# Editing a minibinder against an EexN family lipoprotein

The lone tyrosine of the target, an EexN family lipoprotein, sits on a helix beside a proline-containing loop. Helix and loop together form the site for a 76-residue minibinder, which meets them with its third and fourth helices. None of these binders has been made or assayed; all structures and binding effects are computed.

Target sequence: MMPSHKAHCGLLIAFLTLFMTACSSNPPVTPPSDLLNDCPHAAAPDRTNAGLANYVKAEQDALDNCNADKAALRAWASKISPAS

Starting binder sequence: GTFKRVVELVRDGRPEEIPDVVREYKREVDDPDEFRQFALDVMAFLLKAADDSPDPDLAERAVAAAAEVMDILQAN

Here is the predicted structure of the unmutated complex.
Amino acid sequence: MMPSHKAHCGLLIAFLTLFMTACSSNPPVTPPSDLLNDCPHAAAPDRTNAGLANYVKAEQDALDNCNADKAALRAWASKISPAS
Amino acid sequence: GTFKRVVELVRDGRPEEIPDVVREYKREVDDPDEFRQFALDVMAFLLKAADDSPDPDLAERAVAAAAEVMDILQAN
């Protein structure tokens, strides 16, 4: 008869130890990377009324996008945290 | 609050004093994005006041004040 119930026992122990280490493999929870971008800055404009107005608009648009990203990040954070 | 002082300075024909108000606010606020929003709101107000002003000297000084506020904002 073929050897060895020890080979089967070794396989089961190896499988169980592999299963136990696999149970701890959950990755850390990290925020979506597309919400972590730096807020861009507009280039310095001509110092005329029109140049400064264009700069203000560009900076306000950039800040609005950054605030939208922060709002999405807060929403993400609230989903991964048990509420109340 | 602080934006009300900006409005009062323009009303009183003293837009050149507004950059000092912005510098004071910069020291008080912790959040750089909150400061950026304030500084941009001040610039927008000054540029609109310049457009609306019948006095070309006040309009020019308001645009110059807006440019100085931009310089404070860009020093961040």
């Amino acid at each position: 008869m073929m050897p060895s119930h020890k080979a089967h026992c070794g396989l089961l122990i190896a499988f169980l130890t592999l299963f136990m280490t696999a149970c701890s493999s959950n990755p850390p929870v990290t925020p979506p990377s597309d919400l972590l971008n730096d807020c861009p800055h507009a280039a310095a404009p001509d110092r005329t009324n029109a140049g400064l107005a264009n700069y203000v608009k560009a900076e306000q648009d950039a800040l609005d996008n950054c605030n939208a990203d922060k709002a999405a990040l807060r929403a993400w954070a609230s989903k991964i945290s048990p509420a109340s | 609050g602080t934006f009300k002082r900006v409005v009062e300075l323009v009303r009183d024909g003293r837009p050149e004093e507004i950059p000092d108000v912005v510098r004071e606010y910069k020291r008080e606020v912790d959040d750089p994005d909150e400061f950026r929003q304030f500084a941009l709101d001040v610039m927008a107000f000054l540029l609109k006041a310049a457009d609306d002003s019948p006095d070309p000297d006040l309009a020019e000084r308001a645009v110059a004040a807006a440019a100085e506020v931009m310089d404070i904002l860009q020093a961040n």

At the outset, binder Leu40, Met43 and Leu47 lie along the target helix, while binder Met43, Met70 and Leu73 gather around the target tyrosine, Tyr55. Each round makes one edit to the baseline, the best binder so far.

## Round 1: p.Glu68Asp

The p.Glu68Asp form of the binder is predicted to grip the target about as tightly as the baseline. On helix 4, glutamate only grazes target Arg47, whereas the shorter aspartate forms a salt bridge with it. Binder Arg36 meanwhile loses its hydrogen bond to target His41, perhaps offsetting any gain. Glu68 stays.

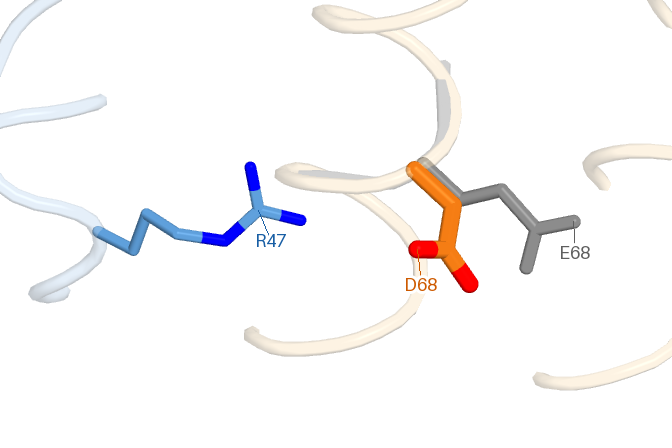
The p.Glu68Asp edit beside target Arg47, with the old side chain gray, the new one orange and the target residue blue. Only one of the repeated predictions is pictured each time, with dashes for its possible hydrogen bonds; the text follows the consensus of the predictions, so the two can differ.

## Round 2: p.Asp51Leu

For p.Asp51Leu, predicted binding is flat. Leucine cannot keep the hydrogen bond that this helix 3 aspartate makes to target Asn49. New hydrogen bonds, from the binder's Leu47 backbone to target Asn49 and from binder Gln74 to target Tyr55, may compensate. The edit is set aside.

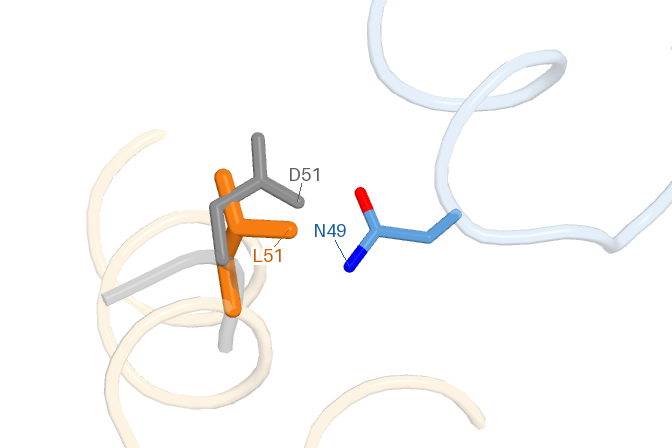
The p.Asp51Leu edit with target Asn49.

## Round 3: p.Asp71Trp

Engineered into the baseline, p.Asp71Trp greatly loosens predicted binding. The helix 4 aspartate forms a salt bridge with Arg47 in the target loop. The variant cannot be placed reliably on the target, so no new contacts explain the result, though the bulky indole may not fit beside the loop. Asp71 stays.

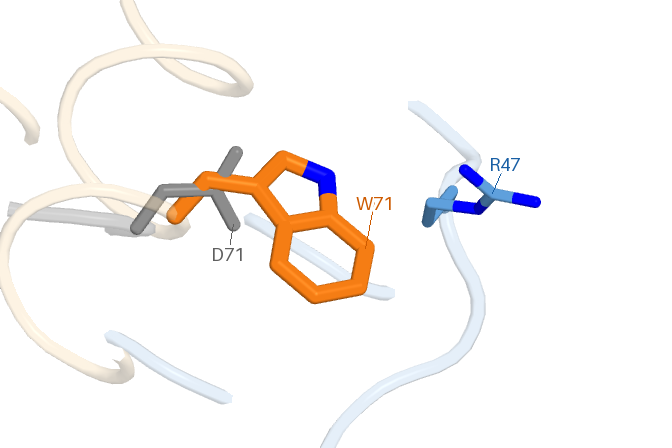
The p.Asp71Trp edit with target Arg47.

## Round 4: p.Met70Ala

The p.Met70Ala form is predicted to grip the target more tightly. Methionine on helix 4 rests against target Pro45, Leu52 and Tyr55, and alanine keeps only the tyrosine contact. However, binder Gln74 gains hydrogen bonds to target Tyr55 and the Ala42 backbone, and binder Gln37 gains one to target Gln60, although binder Arg36 loses its bond to target His41.

A smaller side chain plausibly lets the helix settle where neighboring polar groups can reach their partners. Ala70 enters the baseline.

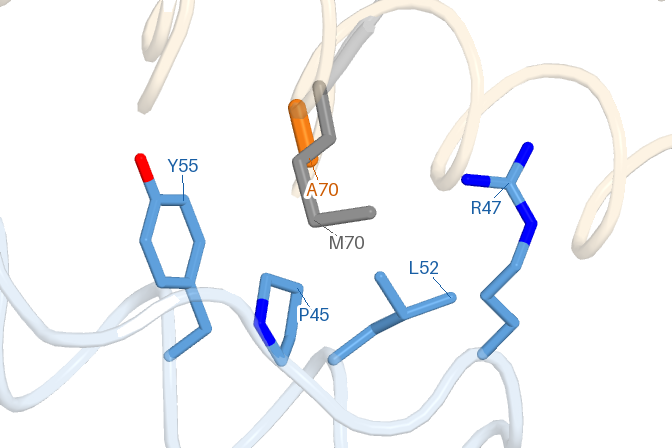
The p.Met70Ala edit among target Pro45, Arg47, Leu52 and Tyr55.

## Round 5: p.Val63Ile

With p.Val63Ile, computed binding is essentially level. Both branched side chains lean from helix 4 onto target Asn49, and the extra carbon of isoleucine finds no new partner. Val63 stays.

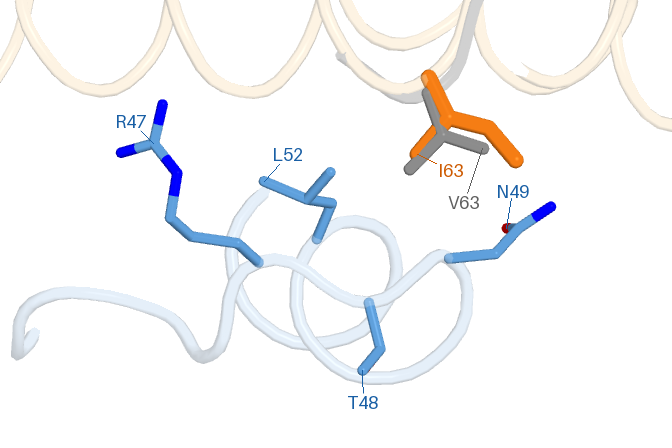
The p.Val63Ile edit with target Arg47, Thr48, Asn49 and Leu52.

## Round 6: p.Ala66Glu

Introduced into the baseline, p.Ala66Glu sharply weakens modelled binding. The helix 4 alanine just brushes target Leu52, and the variant yields no dependable bound structure. One possible reason is that a longer, charged side chain is costly to bury beside a hydrophobic leucine. The edit is dropped.

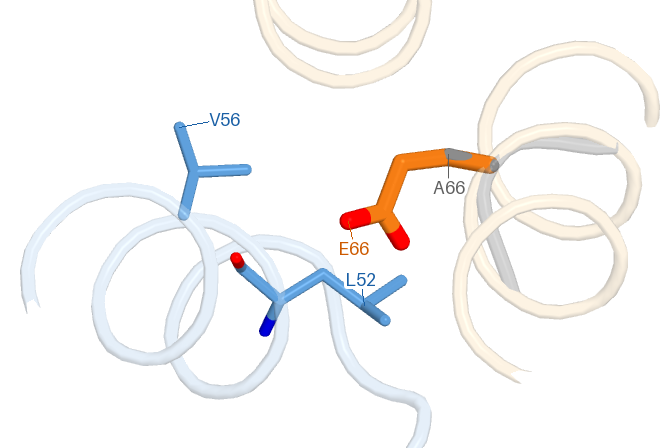
The p.Ala66Glu variant laid onto the earlier design's pose, with target Leu52 and Val56.

## Round 7: p.Asp51Glu

The p.Asp51Glu form is expected to hold the target about as tightly as the baseline. Glutamate keeps the charge but loses the hydrogen bond to target Asn49 and makes no lasting contact in its place. Together with the leucine variant, this suggests that the bond is dispensable. Asp51 stays.

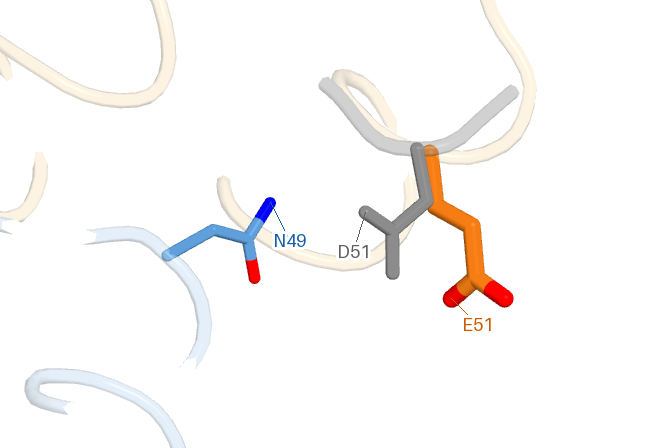
The p.Asp51Glu edit with target Asn49.

## Round 8: p.Ala67Thr

For p.Ala67Thr, predicted binding is down. Alanine on helix 4 nestles against target Arg47 and Leu52, while threonine retains only Arg47. Binder Leu47 and Asp51 also lose contacts with target Asn49, suggesting that the branched, polar side chain disturbs a close fit. Ala67 stays.

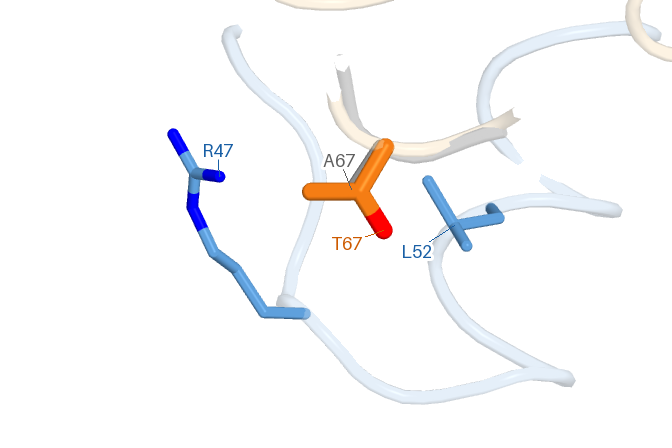
The p.Ala67Thr edit with target Arg47 and Leu52.

## Round 9: p.Val63Trp

Built into the baseline, p.Val63Trp loosens computed binding. Where valine meets only target Asn49, tryptophan spreads over target Arg47, Thr48, Asn49 and Leu52 and hydrogen-bonds to the asparagine. Yet binder Leu47 no longer lies against target Asn49, and binder Ala67 parts from target Arg47 and Leu52. Since isoleucine is tolerated, the much larger ring appears to gain its contacts at its neighbors' expense. The edit is dropped.

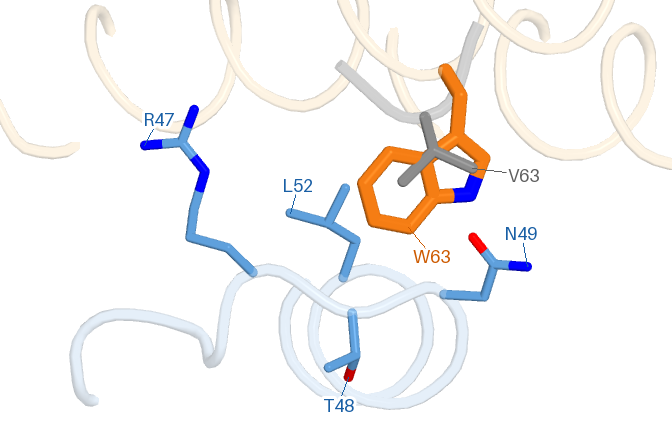
The p.Val63Trp edit among target Arg47, Thr48, Asn49 and Leu52.

## Round 10: p.Asn76Ser

The p.Asn76Ser form is predicted to grip the target more tightly. At the binder's C-terminus, asparagine hydrogen-bonds through its backbone to target His41, which serine only skims. Elsewhere, binder Arg36 gains a hydrogen bond to the target Cys39 backbone, and binder Leu73 comes against target Glu59. The local contacts do not explain the gain, which may be indirect. Ser76 joins Ala70 in the baseline.

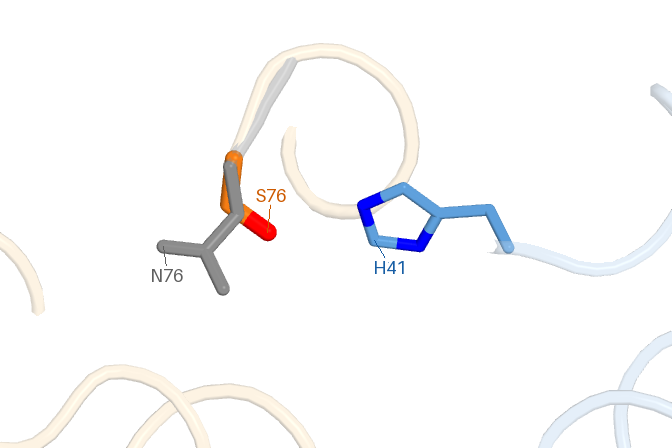
The p.Asn76Ser edit with target His41.

## Round 11: p.Lys26Ala

For p.Lys26Ala, modelled binding is flat. This helix 2 position has no persistent target contact as either lysine or alanine, which probably explains why removing the charge matters little. Lys26 stays.

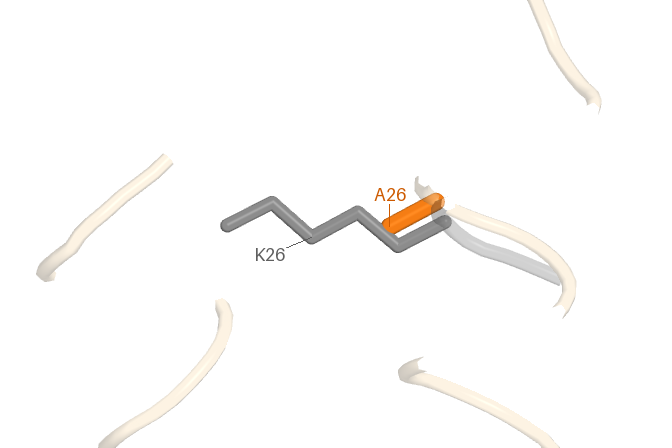
The p.Lys26Ala edit, with no target residue close enough to draw.

## Round 12: p.Arg27Lys

Placed in the baseline, p.Arg27Lys preserves predicted binding. The exchange keeps a positive charge on helix 2, and neither side chain steadily engages the target. The baseline is unchanged.

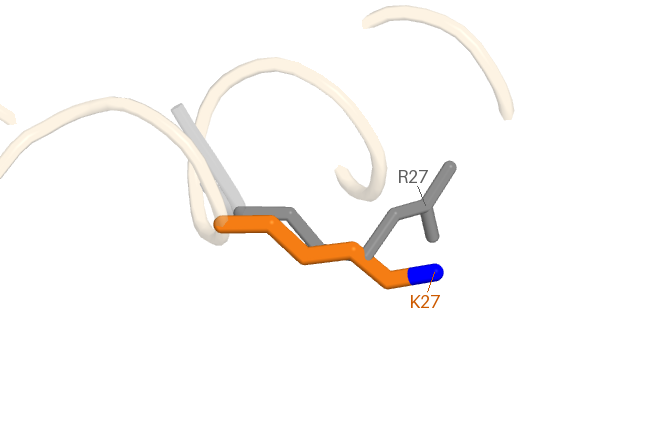
The p.Arg27Lys edit, with no target residue near enough to show.

## Round 13: p.Gln74Met

The p.Gln74Met form is predicted to grip the target less tightly. Near the end of helix 4, glutamine touches target Ala44 and Tyr55 and hydrogen-bonds to both the tyrosine and the target Ala42 backbone. Methionine offers only nonpolar contact with target Ala44 and Pro45.

Binder Arg36 also loses contacts with target Cys39 and Leu63, and binder Gln37 its bond to target Gln60. The glutamine amide seems to anchor helix 4 in a way that methionine cannot, and Gln74 stays.

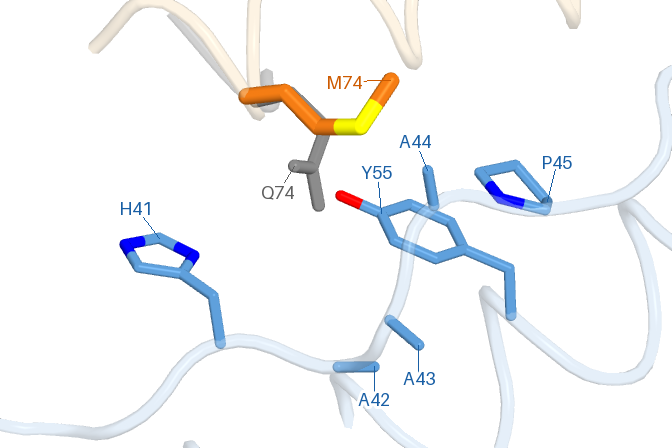
The p.Gln74Met edit with target His41, Ala42, Ala43, Ala44, Pro45 and Tyr55.

## Round 14: p.Arg36Tyr

With p.Arg36Tyr, computed binding is down. From helix 3, arginine hydrogen-bonds to the target backbone at Cys39 and Pro40, lies against target His41 and Leu63, and forms a salt bridge with target Glu59. Tyrosine touches His41 and Glu59 and bonds to the histidine, but loses the backbone bonds and the charge pairing.

Binder Gln37, Leu40 and Leu73 shed contacts too. A single hydroxyl is probably a poor substitute for a charged group that donates hydrogen bonds in several directions. Arg36 stays.

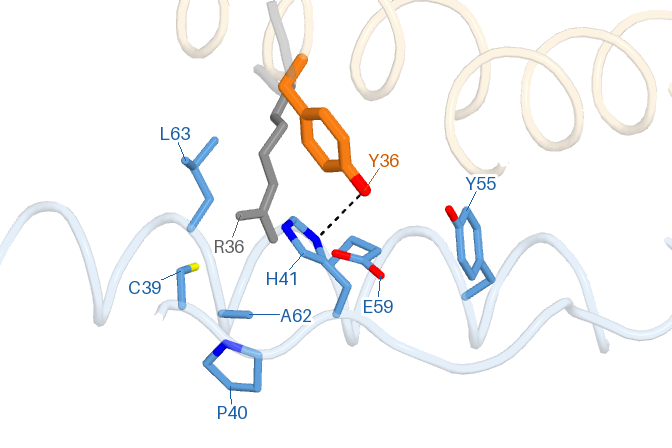
The p.Arg36Tyr edit with target Cys39, Pro40, His41, Tyr55, Glu59, Ala62 and Leu63.

## Round 15: p.Val21Ile

Engineered into the baseline, p.Val21Ile leaves expected binding about the same. Neither hydrophobic side chain has a consistent target partner from this spot on helix 2. The edit is not carried forward.

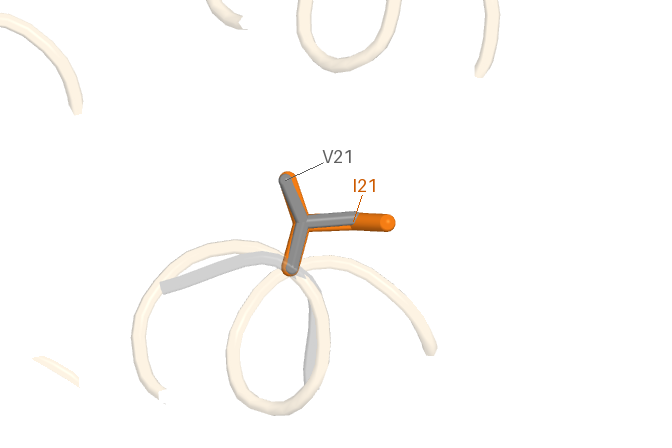
The p.Val21Ile edit, with no target residue within drawing range.

## Round 16: p.Asp71Ala

The p.Asp71Ala form is predicted to grip the target about as tightly as the baseline. Alanine gives up the salt bridge to target Arg47 and gains no stable contact. The bridge therefore seems to contribute little, and the earlier penalty for tryptophan more likely reflects bulk than lost charge. Asp71 stays.

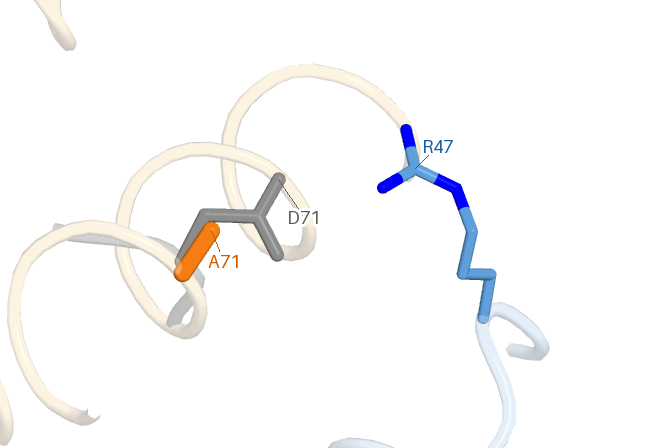
The p.Asp71Ala edit with target Arg47.

## Round 17: p.Asp33Leu

For p.Asp33Leu, predicted binding is up. Early in helix 3, aspartate touches target Leu63 and forms a salt bridge with target Lys70. Leucine gives up that bridge and sits against target Cys39, Leu63 and Cys66, a nonpolar patch that probably suits it better than a carboxylate.

Binder Arg36 and Gln74 also gain contacts with target His41, as does binder Leu73 with target Tyr55. Leu33 joins Ala70 and Ser76 in the baseline.

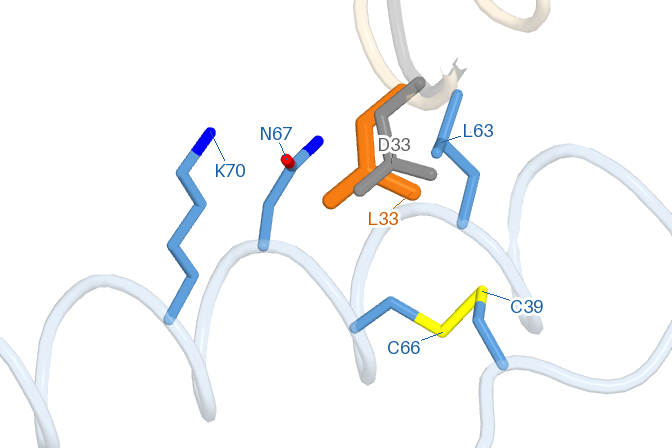
The p.Asp33Leu edit among target Cys39, Leu63, Cys66, Asn67 and Lys70.

## Round 18: p.Leu73Ala

Introduced into the baseline, p.Leu73Ala loosens modelled binding. The helix 4 leucine presses against target Tyr55 and Glu59, and its backbone hydrogen-bonds to target His41. Alanine scarcely reaches the histidine or tyrosine, and binder Leu40 loses contact with target Val56. This position appears to need more bulk to span the gap. Leu73 stays.

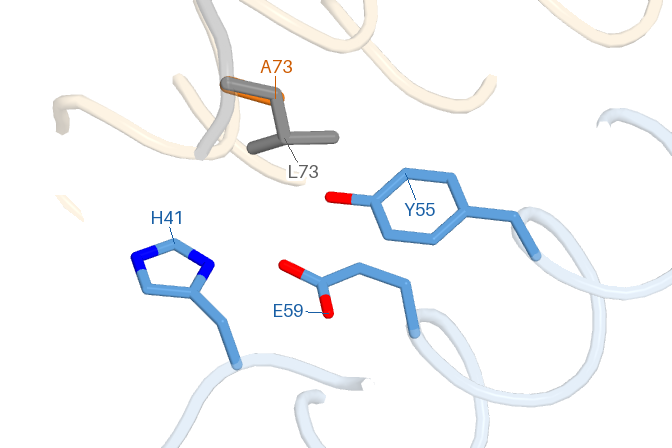
The p.Leu73Ala edit with target His41, Tyr55 and Glu59.

## Round 19: p.Ala70Leu

The p.Ala70Leu form is predicted to grip the target far less tightly. Leucine adds target Pro45 and Arg47 to alanine's contact with Tyr55. On helix 3, however, binder Leu33 loses target Cys66, and binder Arg36 loses hydrogen bonds to target His41 and the Cys39 backbone. As with methionine, bulk here seems to prop the partners apart elsewhere. Ala70 stays.

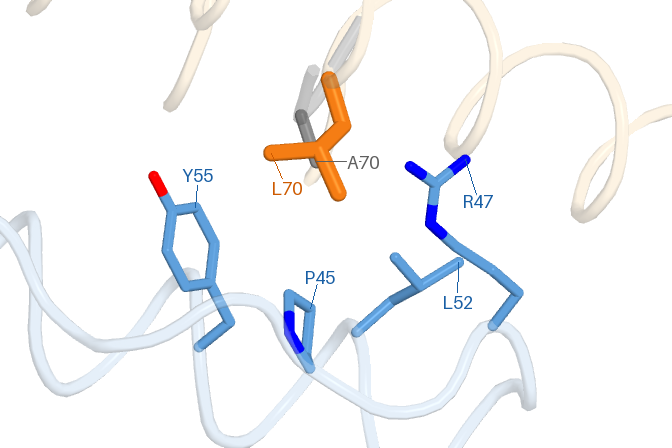
The p.Ala70Leu edit among target Pro45, Arg47, Leu52 and Tyr55.

## The design with p.Asp33Leu, p.Met70Ala and p.Asn76Ser

The best design overall combines these three edits. It is predicted to bind far better than the starting binder, and its interface is modelled with confidence.

Final binder sequence: GTFKRVVELVRDGRPEEIPDVVREYKREVDDPLEFRQFALDVMAFLLKAADDSPDPDLAERAVAAAAEVADILQAS

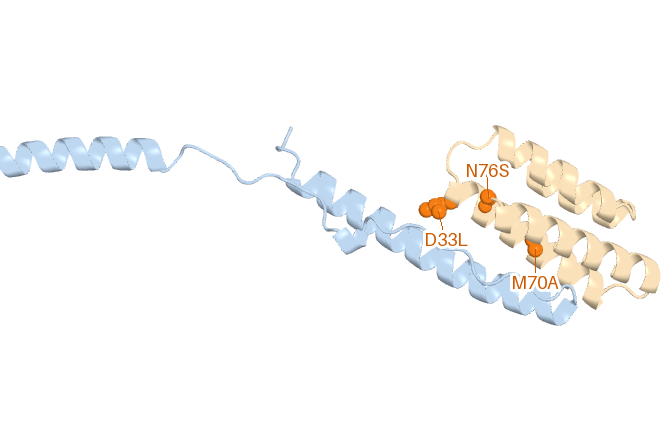
The final complex, with the target pale blue, the binder pale orange and the side chains that differ from the start as orange spheres.

## What this target wants from a binder

On binder helix 3, the predictions favor a hydrophobic residue at 33, facing target Cys39, Leu63 and Cys66, and arginine at 36 to hydrogen-bond with the target loop. Binder Leu40, Met43 and Leu47 form a nonpolar ridge along the target helix, although no edit tests them.

On binder helix 4, the predictions favor small side chains at 66, 67 and 70, a larger hydrophobic one such as leucine at 73, and a hydrogen-bonding glutamine at 74. Binder positions 70, 73 and 74 all meet target Tyr55, each with different chemistry. Valine or isoleucine suits binder position 63, and serine is preferred to asparagine at 76 for unclear reasons. The polar contacts of binder Asp51 and Asp71 appear optional, and the helix 2 edits make little difference.

The predictions disfavor removing the hydrogen-bonding groups of binder Arg36 and Gln74 or trimming binder Leu73. Above all, they argue against crowding the helix 4 face with tryptophan at 63 or 71, glutamate at 66, threonine at 67, or leucine or methionine at 70, even where the larger side chain touches more of the target.